# Reading mutations in a minibinder against a Planctomycetota RNA-binding protein

Target, an RNA-binding protein from Planctomycetota: MFIIDGHNLLHTIYKLEGDSGAISDVSLCRILGRYFTLTGDKGEIIFDGTGPPDKGEFDNISNLEVFFAGMGTDADTVIEDKIIANTAPKRLTIVSSDRRLRTAAHKRKAISMKSDVFWNDVQKQLSRKKPAKEPTEKRQGLNEGETEQWLEFFGFGQ

Starting minibinder, 91 residues: GKKERKILLSFYKFLLRNIENLYEIYGKLYIYSGKKTKRYKKEDAEEGDDVPEEDKEDLQPYITDYKVAKAKVKEYKRHIKKVQKAIKKLQ

The binder lays two helices across the site. At one end, target L142, W150, L151, F154 and F156 form a hydrophobic surface next to acidic E144 and E148. Target H7, N8, H11, Y14 and K15 occupy the middle, and D76, D98 and R99 make a charged patch at the other end.

All structures and binding outcomes here are computed predictions, and none comes from an experiment. Each mutant is built on and compared with the template, meaning the best design so far. Mutations are always in the binder.

## 1. D65->W/E75->R

What happens when two acids in helix 2 become tryptophan and arginine?

Prediction: Binding is expected to stay about the same, so the template is kept. W65 rests against target H11, Y14 and K15 as D65 does, but lacks the hydrogen bond to H11 and the salt bridge to K15. R75 turns a repulsion with target E148 into a salt bridge, while binder K72 loses its own bridge to that residue. Gains and losses may cancel.

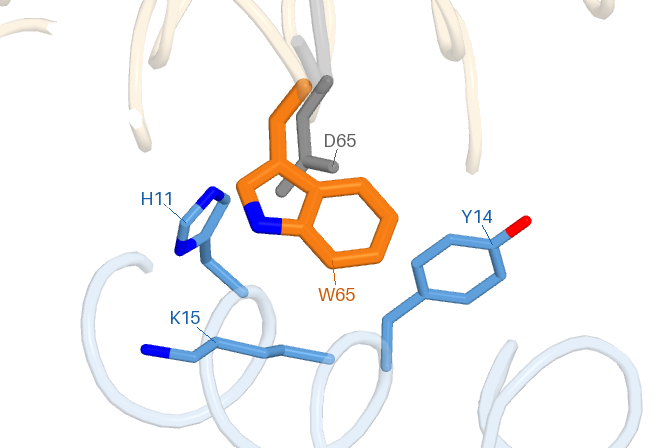
D65->W is shown with target H11, Y14 and K15, the old side chain in gray, the new in orange and target residues in blue. These views use one predicted model apiece and draw its polar contacts as dashes; the discussion ignores those that don't recur across predictions.

## 2. E54->G/K82->H

How does helix 2 fare with glycine at 54 and histidine at 82?

Prediction: The predicted effect is neutral, and neither mutation is retained. Position 54 gives up its salt bridge to target R99, and H82 only grazes target F156, where K82 packs. New salt bridges, from binder E43 to target R99 and binder K72 to target D19, may compensate.

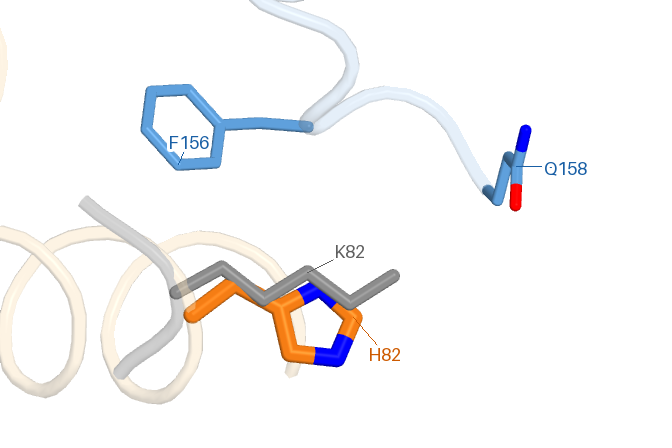
K82->H is shown with target F156 and Q158.

## 3. L8->V

Does a shorter hydrophobic side chain early in helix 1 change binding?

Prediction: This mutant is predicted to bind worse and is set aside. L8 lies against target F154, whereas V8 makes no consistent contact. Binder L15 also shifts from target W150 and F156 to L151. Valine is still nonpolar, but it probably lacks the reach to cover the aromatic ring.

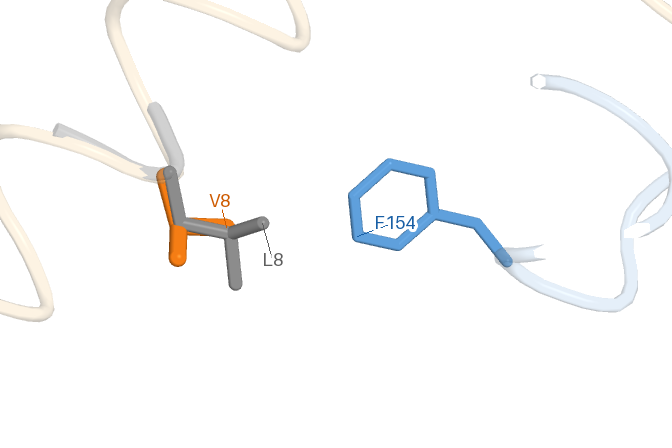
L8->V is shown with target F154.

## 4. F14->H

What follows from exchanging a phenyl ring in helix 1 for an imidazole?

Prediction: The predicted effect is strongly negative, and F14 stays. The phenylalanine covers G141 and L142 in a target loop. A smaller, more polar ring may suit that surface poorly, but the mutant cannot be placed reliably on the target, so its contacts offer no explanation.

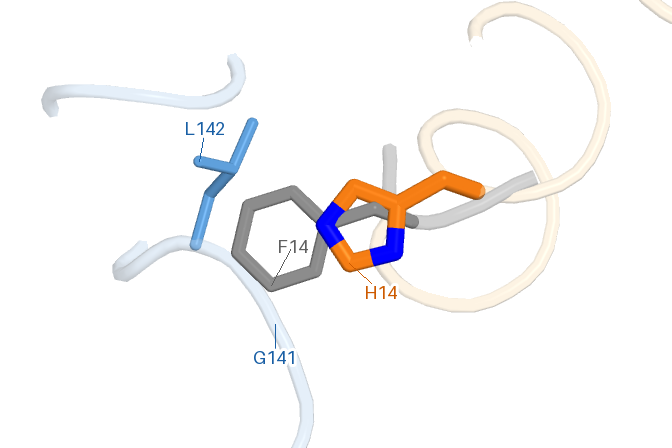
F14->H is shown with target G141 and L142.

## 5. L22->R

How does a positive charge midway along helix 1 affect binding?

Prediction: Modelled binding hardly changes, and the template stands. L22 sits against target E144 and T147. R22 instead lies along target N143 and E144, forms a salt bridge with D19 and hydrogen-bonds to the L142 backbone. Binder F14, L15 and Y26 each lose some packing, which may offset these polar gains.

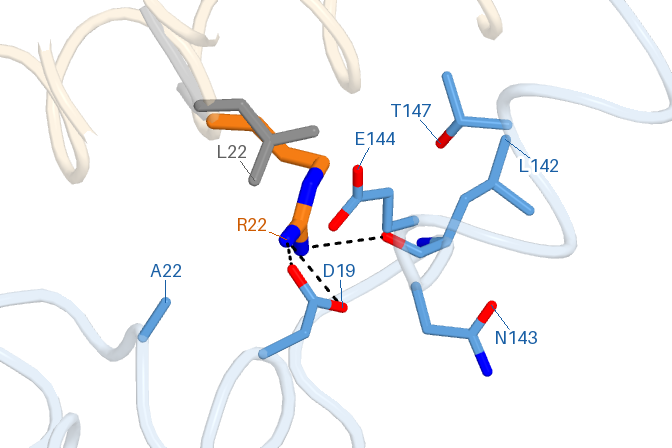
L22->R is shown with target D19, A22, L142, N143, E144 and T147.

## 6. N18->I

What if an amide in helix 1 becomes a branched hydrocarbon?

Prediction: The mutant is predicted to bind worse, so N18 remains. Asparagine both touches target L142 and hydrogen-bonds to its backbone. Isoleucine's side chain cannot make that bond, a plausible cause, although the modelled complex is too uncertain to confirm it.

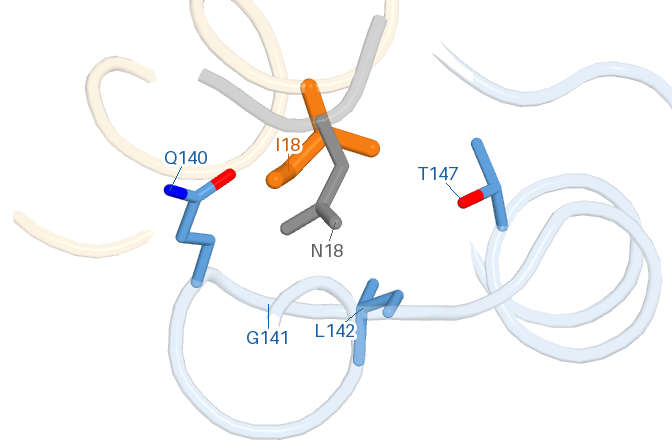
N18->I is shown with target Q140, G141, L142 and T147.

## 7. L15->Q/K72->E

What comes of pairing a glutamine in helix 1 with a charge reversal in helix 2?

Prediction: This mutant is predicted to bind far worse and is dropped. In the template, L15 meets target W150 and F156, and K72 forms salt bridges with target E144 and E148. The mutant has no dependable bound structure. A polar amide among aromatics and an acid facing acids could both hurt, but their effects cannot be separated.

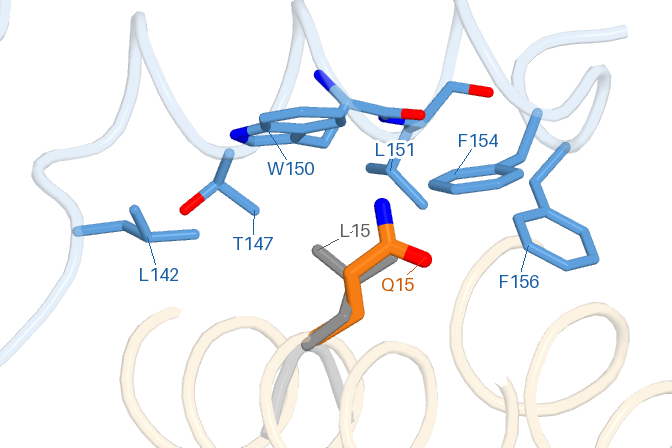
L15->Q, overlaid on the template's pose, is shown with target L142, T147, W150, L151, F154 and F156.

## 8. P61->S

What does serine do in place of a proline in helix 2?

Prediction: The predicted effect is strongly positive, and this mutant becomes the template. P61 only brushes target H11, while S61 hydrogen-bonds to target K15. Binder Y40 also engages target D98 and R99, and binder D44 pairs with R99. Proline lacks the backbone NH used in helical hydrogen bonding, so replacing it may steady the helix as well as add a contact.

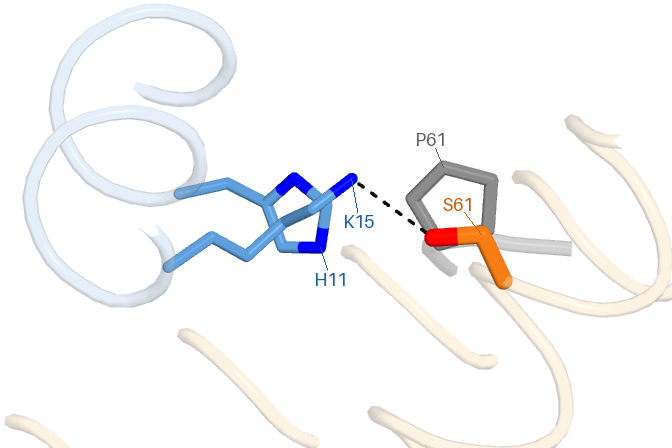
P61->S is shown with target H11 and K15.

## 9. Y40->E/R78->Q

How do glutamate at 40 in helix 1 and glutamine at 78 in helix 2 compare with the template?

Prediction: Together they have a negative predicted effect, and neither is kept. Y40 hydrogen-bonds to target D98 and leans on R99. E40 forms a salt bridge with target R99 but also brings negative charge near D98. Position 78 loses only a faint contact with target Q158. Repulsion is a likely contributor, though binder S61 also loses its hydrogen bond and neither mutation is tested alone.

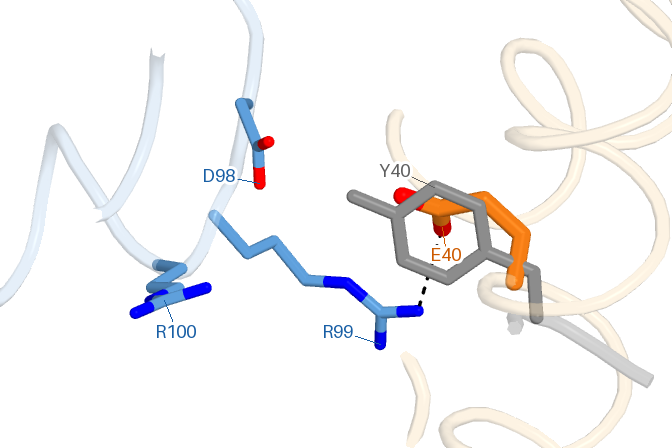
Y40->E is shown with target D98, R99 and R100.

## 10. E54->A

What is the effect of trimming a helix 2 glutamate to alanine?

Prediction: The mutant is predicted to bind better and takes over as the template. E54, which by this stage pairs with target R102, gives way to an alanine with no lasting target contact, while binder E43 gains a salt bridge to target R99. The contacts do not clearly explain the gain. Alanine's preference for helices may help, which would fit the absence of a gain in the earlier mutant carrying glycine here.

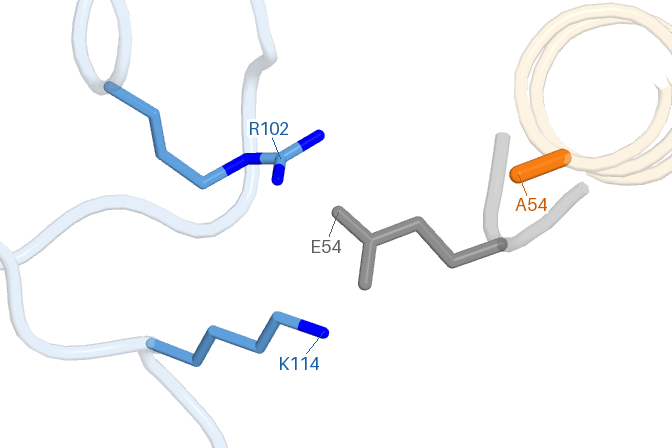
E54->A is shown with target R102 and K114.

## 11. D44->F/D65->A

What happens when an aspartate in each helix becomes nonpolar?

Prediction: The predicted effect is positive, and both mutations enter the template. D44's salt bridge to target R99 disappears, as do D65's bonds to target H11 and K15, and the replacements make only glancing contact. Meanwhile, binder R39 gains salt bridges with target D76 and D98, and binder Y40 moves its hydrogen bond from target D98 to the R99 backbone. This rearrangement may outweigh the losses, but neither mutation can be credited alone.

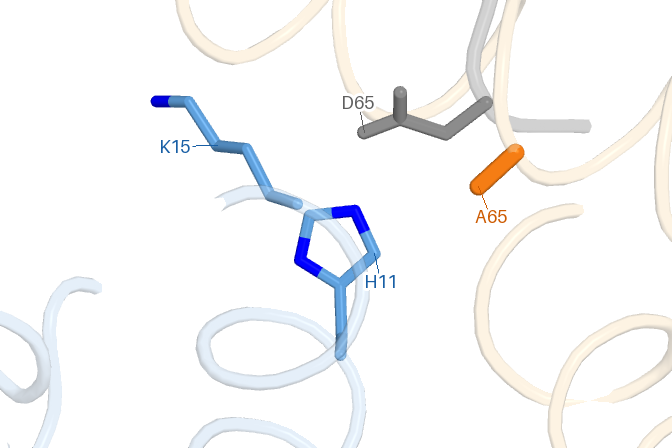
D65->A is shown with target H11 and K15.

## 12. Y40->W

Does a larger aromatic at position 40 make a difference?

Prediction: It is predicted to bind worse, so the template keeps tyrosine. Both rings lie against target R99, but only Y40 hydrogen-bonds to that residue's backbone. The tyrosine hydroxyl seems to supply something that extra ring surface cannot replace.

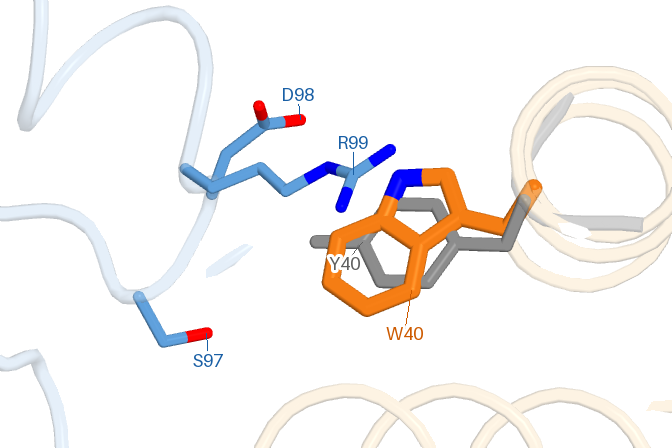
Y40->W is shown with target S97, D98 and R99.

## 13. H79->G

What if position 79 in helix 2 has no side chain?

Prediction: Computed binding is about level, and the template is unchanged. H79 contacts target L151 and G157 and hydrogen-bonds to the F156 backbone, whereas G79 scarcely reaches F156. Neighbors may fill in, since binder Y76 now meets target L151 and binder K82 bonds to the backbone of target G157.

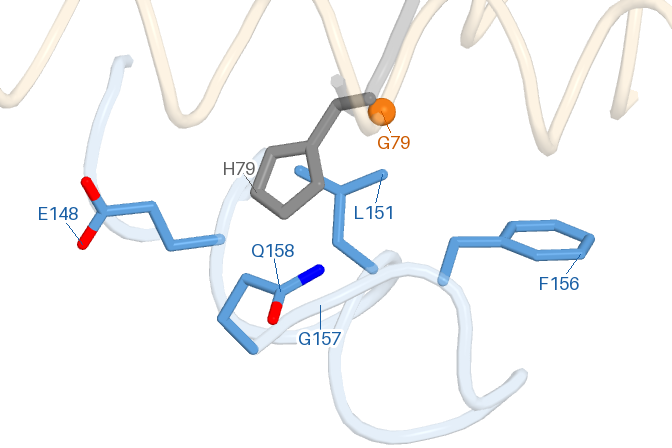
H79->G is shown with target E148, L151, F156, G157 and Q158.

## 14. L22->H

How does histidine compare with leucine at position 22?

Prediction: The two are predicted to bind similarly, and L22 stays. H22 preserves the packing against target E144 and T147, extends it to N143, and hydrogen-bonds to T147 and the L142 backbone. As with arginine, the new bonds may only repay the cost of taking polar groups out of water and losing contacts elsewhere.

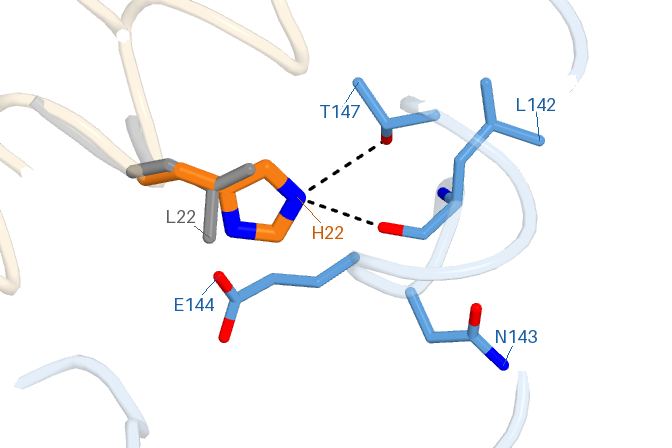
L22->H is shown with target L142, N143, E144 and T147.

## 15. H79->L

What does an aliphatic side chain do at position 79?

Prediction: The predicted effect is neutral, leaving the template as it is. L79 loses histidine's hydrogen bond to the backbone of target F156 but nestles against L151 and F156. Together with the glycine result, this suggests a permissive position.

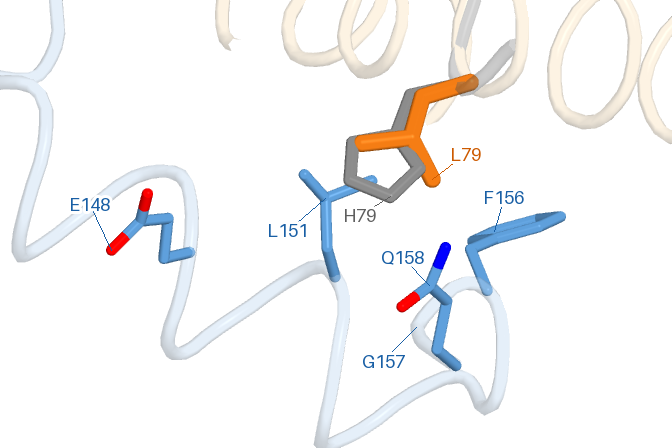
H79->L is shown with target E148, L151, F156, G157 and Q158.

## 16. F14->R/H79->L

What happens when that leucine is combined with arginine at 14?

Prediction: Little change in binding is predicted, and the pair is not adopted. L79 again meets target L151 and F156. R14 only skims target Q140 and L142, giving up phenylalanine's packing on G141 and L142. Since H79->L alone is neutral, position 14 apparently does not require an aromatic ring in this template. The contacts leave unexplained why histidine fares so differently in the starting design.

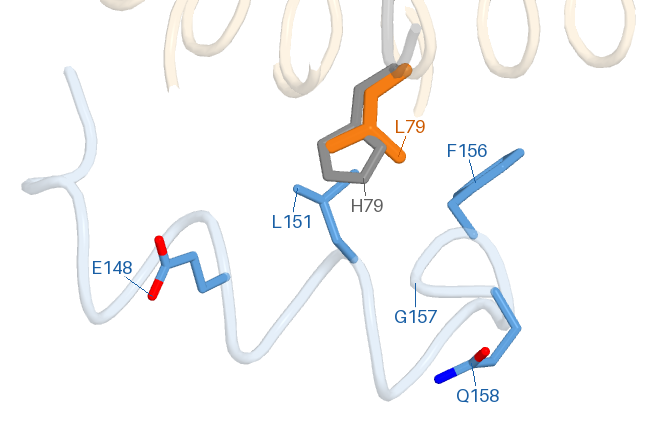
H79->L in this double mutant is shown with target E148, L151, F156, G157 and Q158.

## 17. F11->Q/E47->D

How does helix 1 respond to glutamine at 11 and aspartate at 47?

Prediction: The mutant is predicted to bind worse and is not carried forward. F11 spans target W150 and F154, while Q11 reaches only F154. The shorter D47 loses E47's salt bridge to target R99. Binder F14 and L15 pick up contact with target W150, apparently without making up the difference. Either mutation, or both, could be responsible.

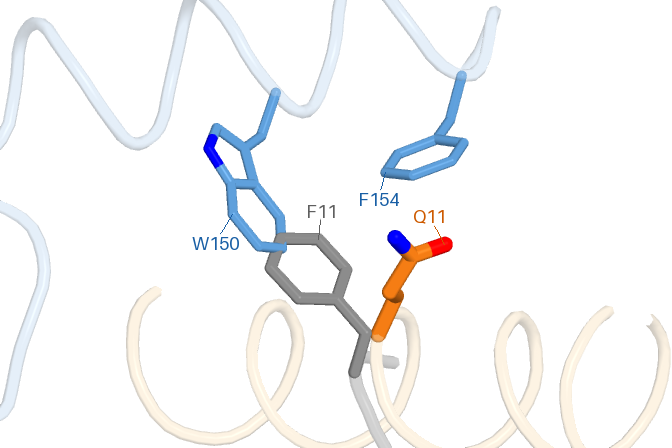
F11->Q is shown with target W150 and F154.

## The final design and what the target favors

The best design overall carries D44->F/E54->A/P61->S/D65->A and is predicted to bind far better than the start, with a confidently modelled interface.

Final sequence: GKKERKILLSFYKFLLRNIENLYEIYGKLYIYSGKKTKRYKKEFAEEGDDVPEADKEDLQSYITAYKVAKAKVKEYKRHIKKVQKAIKKLQ

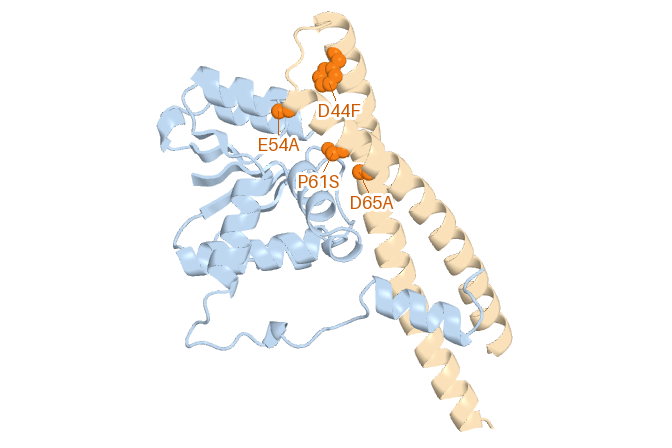
The final complex is shown with the target in pale blue, the binder in pale orange and the side chains that differ from the start as orange spheres.

Over target W150, F154 and F156, the predictions favor sizeable hydrophobic side chains, as at binder L8, F11 and L15, although the evidence for the last two comes from double mutants. They also favor a hydrogen-bonding group such as binder N18 at the backbone of target L142, and probably a positive charge at binder 72, near target E144.

In the middle, binder Y26, L29, Y32 and Y62 make contacts that no mutation tests. Serine is preferred over proline at binder 61, beside target K15, and binder 65 need not be acidic. At the charged end, the favored arrangement sets binder K36 and R39 against target D76 and D98, with binder Y40, E43, E47 and D55 around target R99 and alanine at binder 54.

Binder positions 22 and 79 accept varied side chains without predicted gain. The predictions argue against valine at 8, histidine at 14, isoleucine at 18 and tryptophan at 40, and, less directly, against placing acids next to target D98 or E144.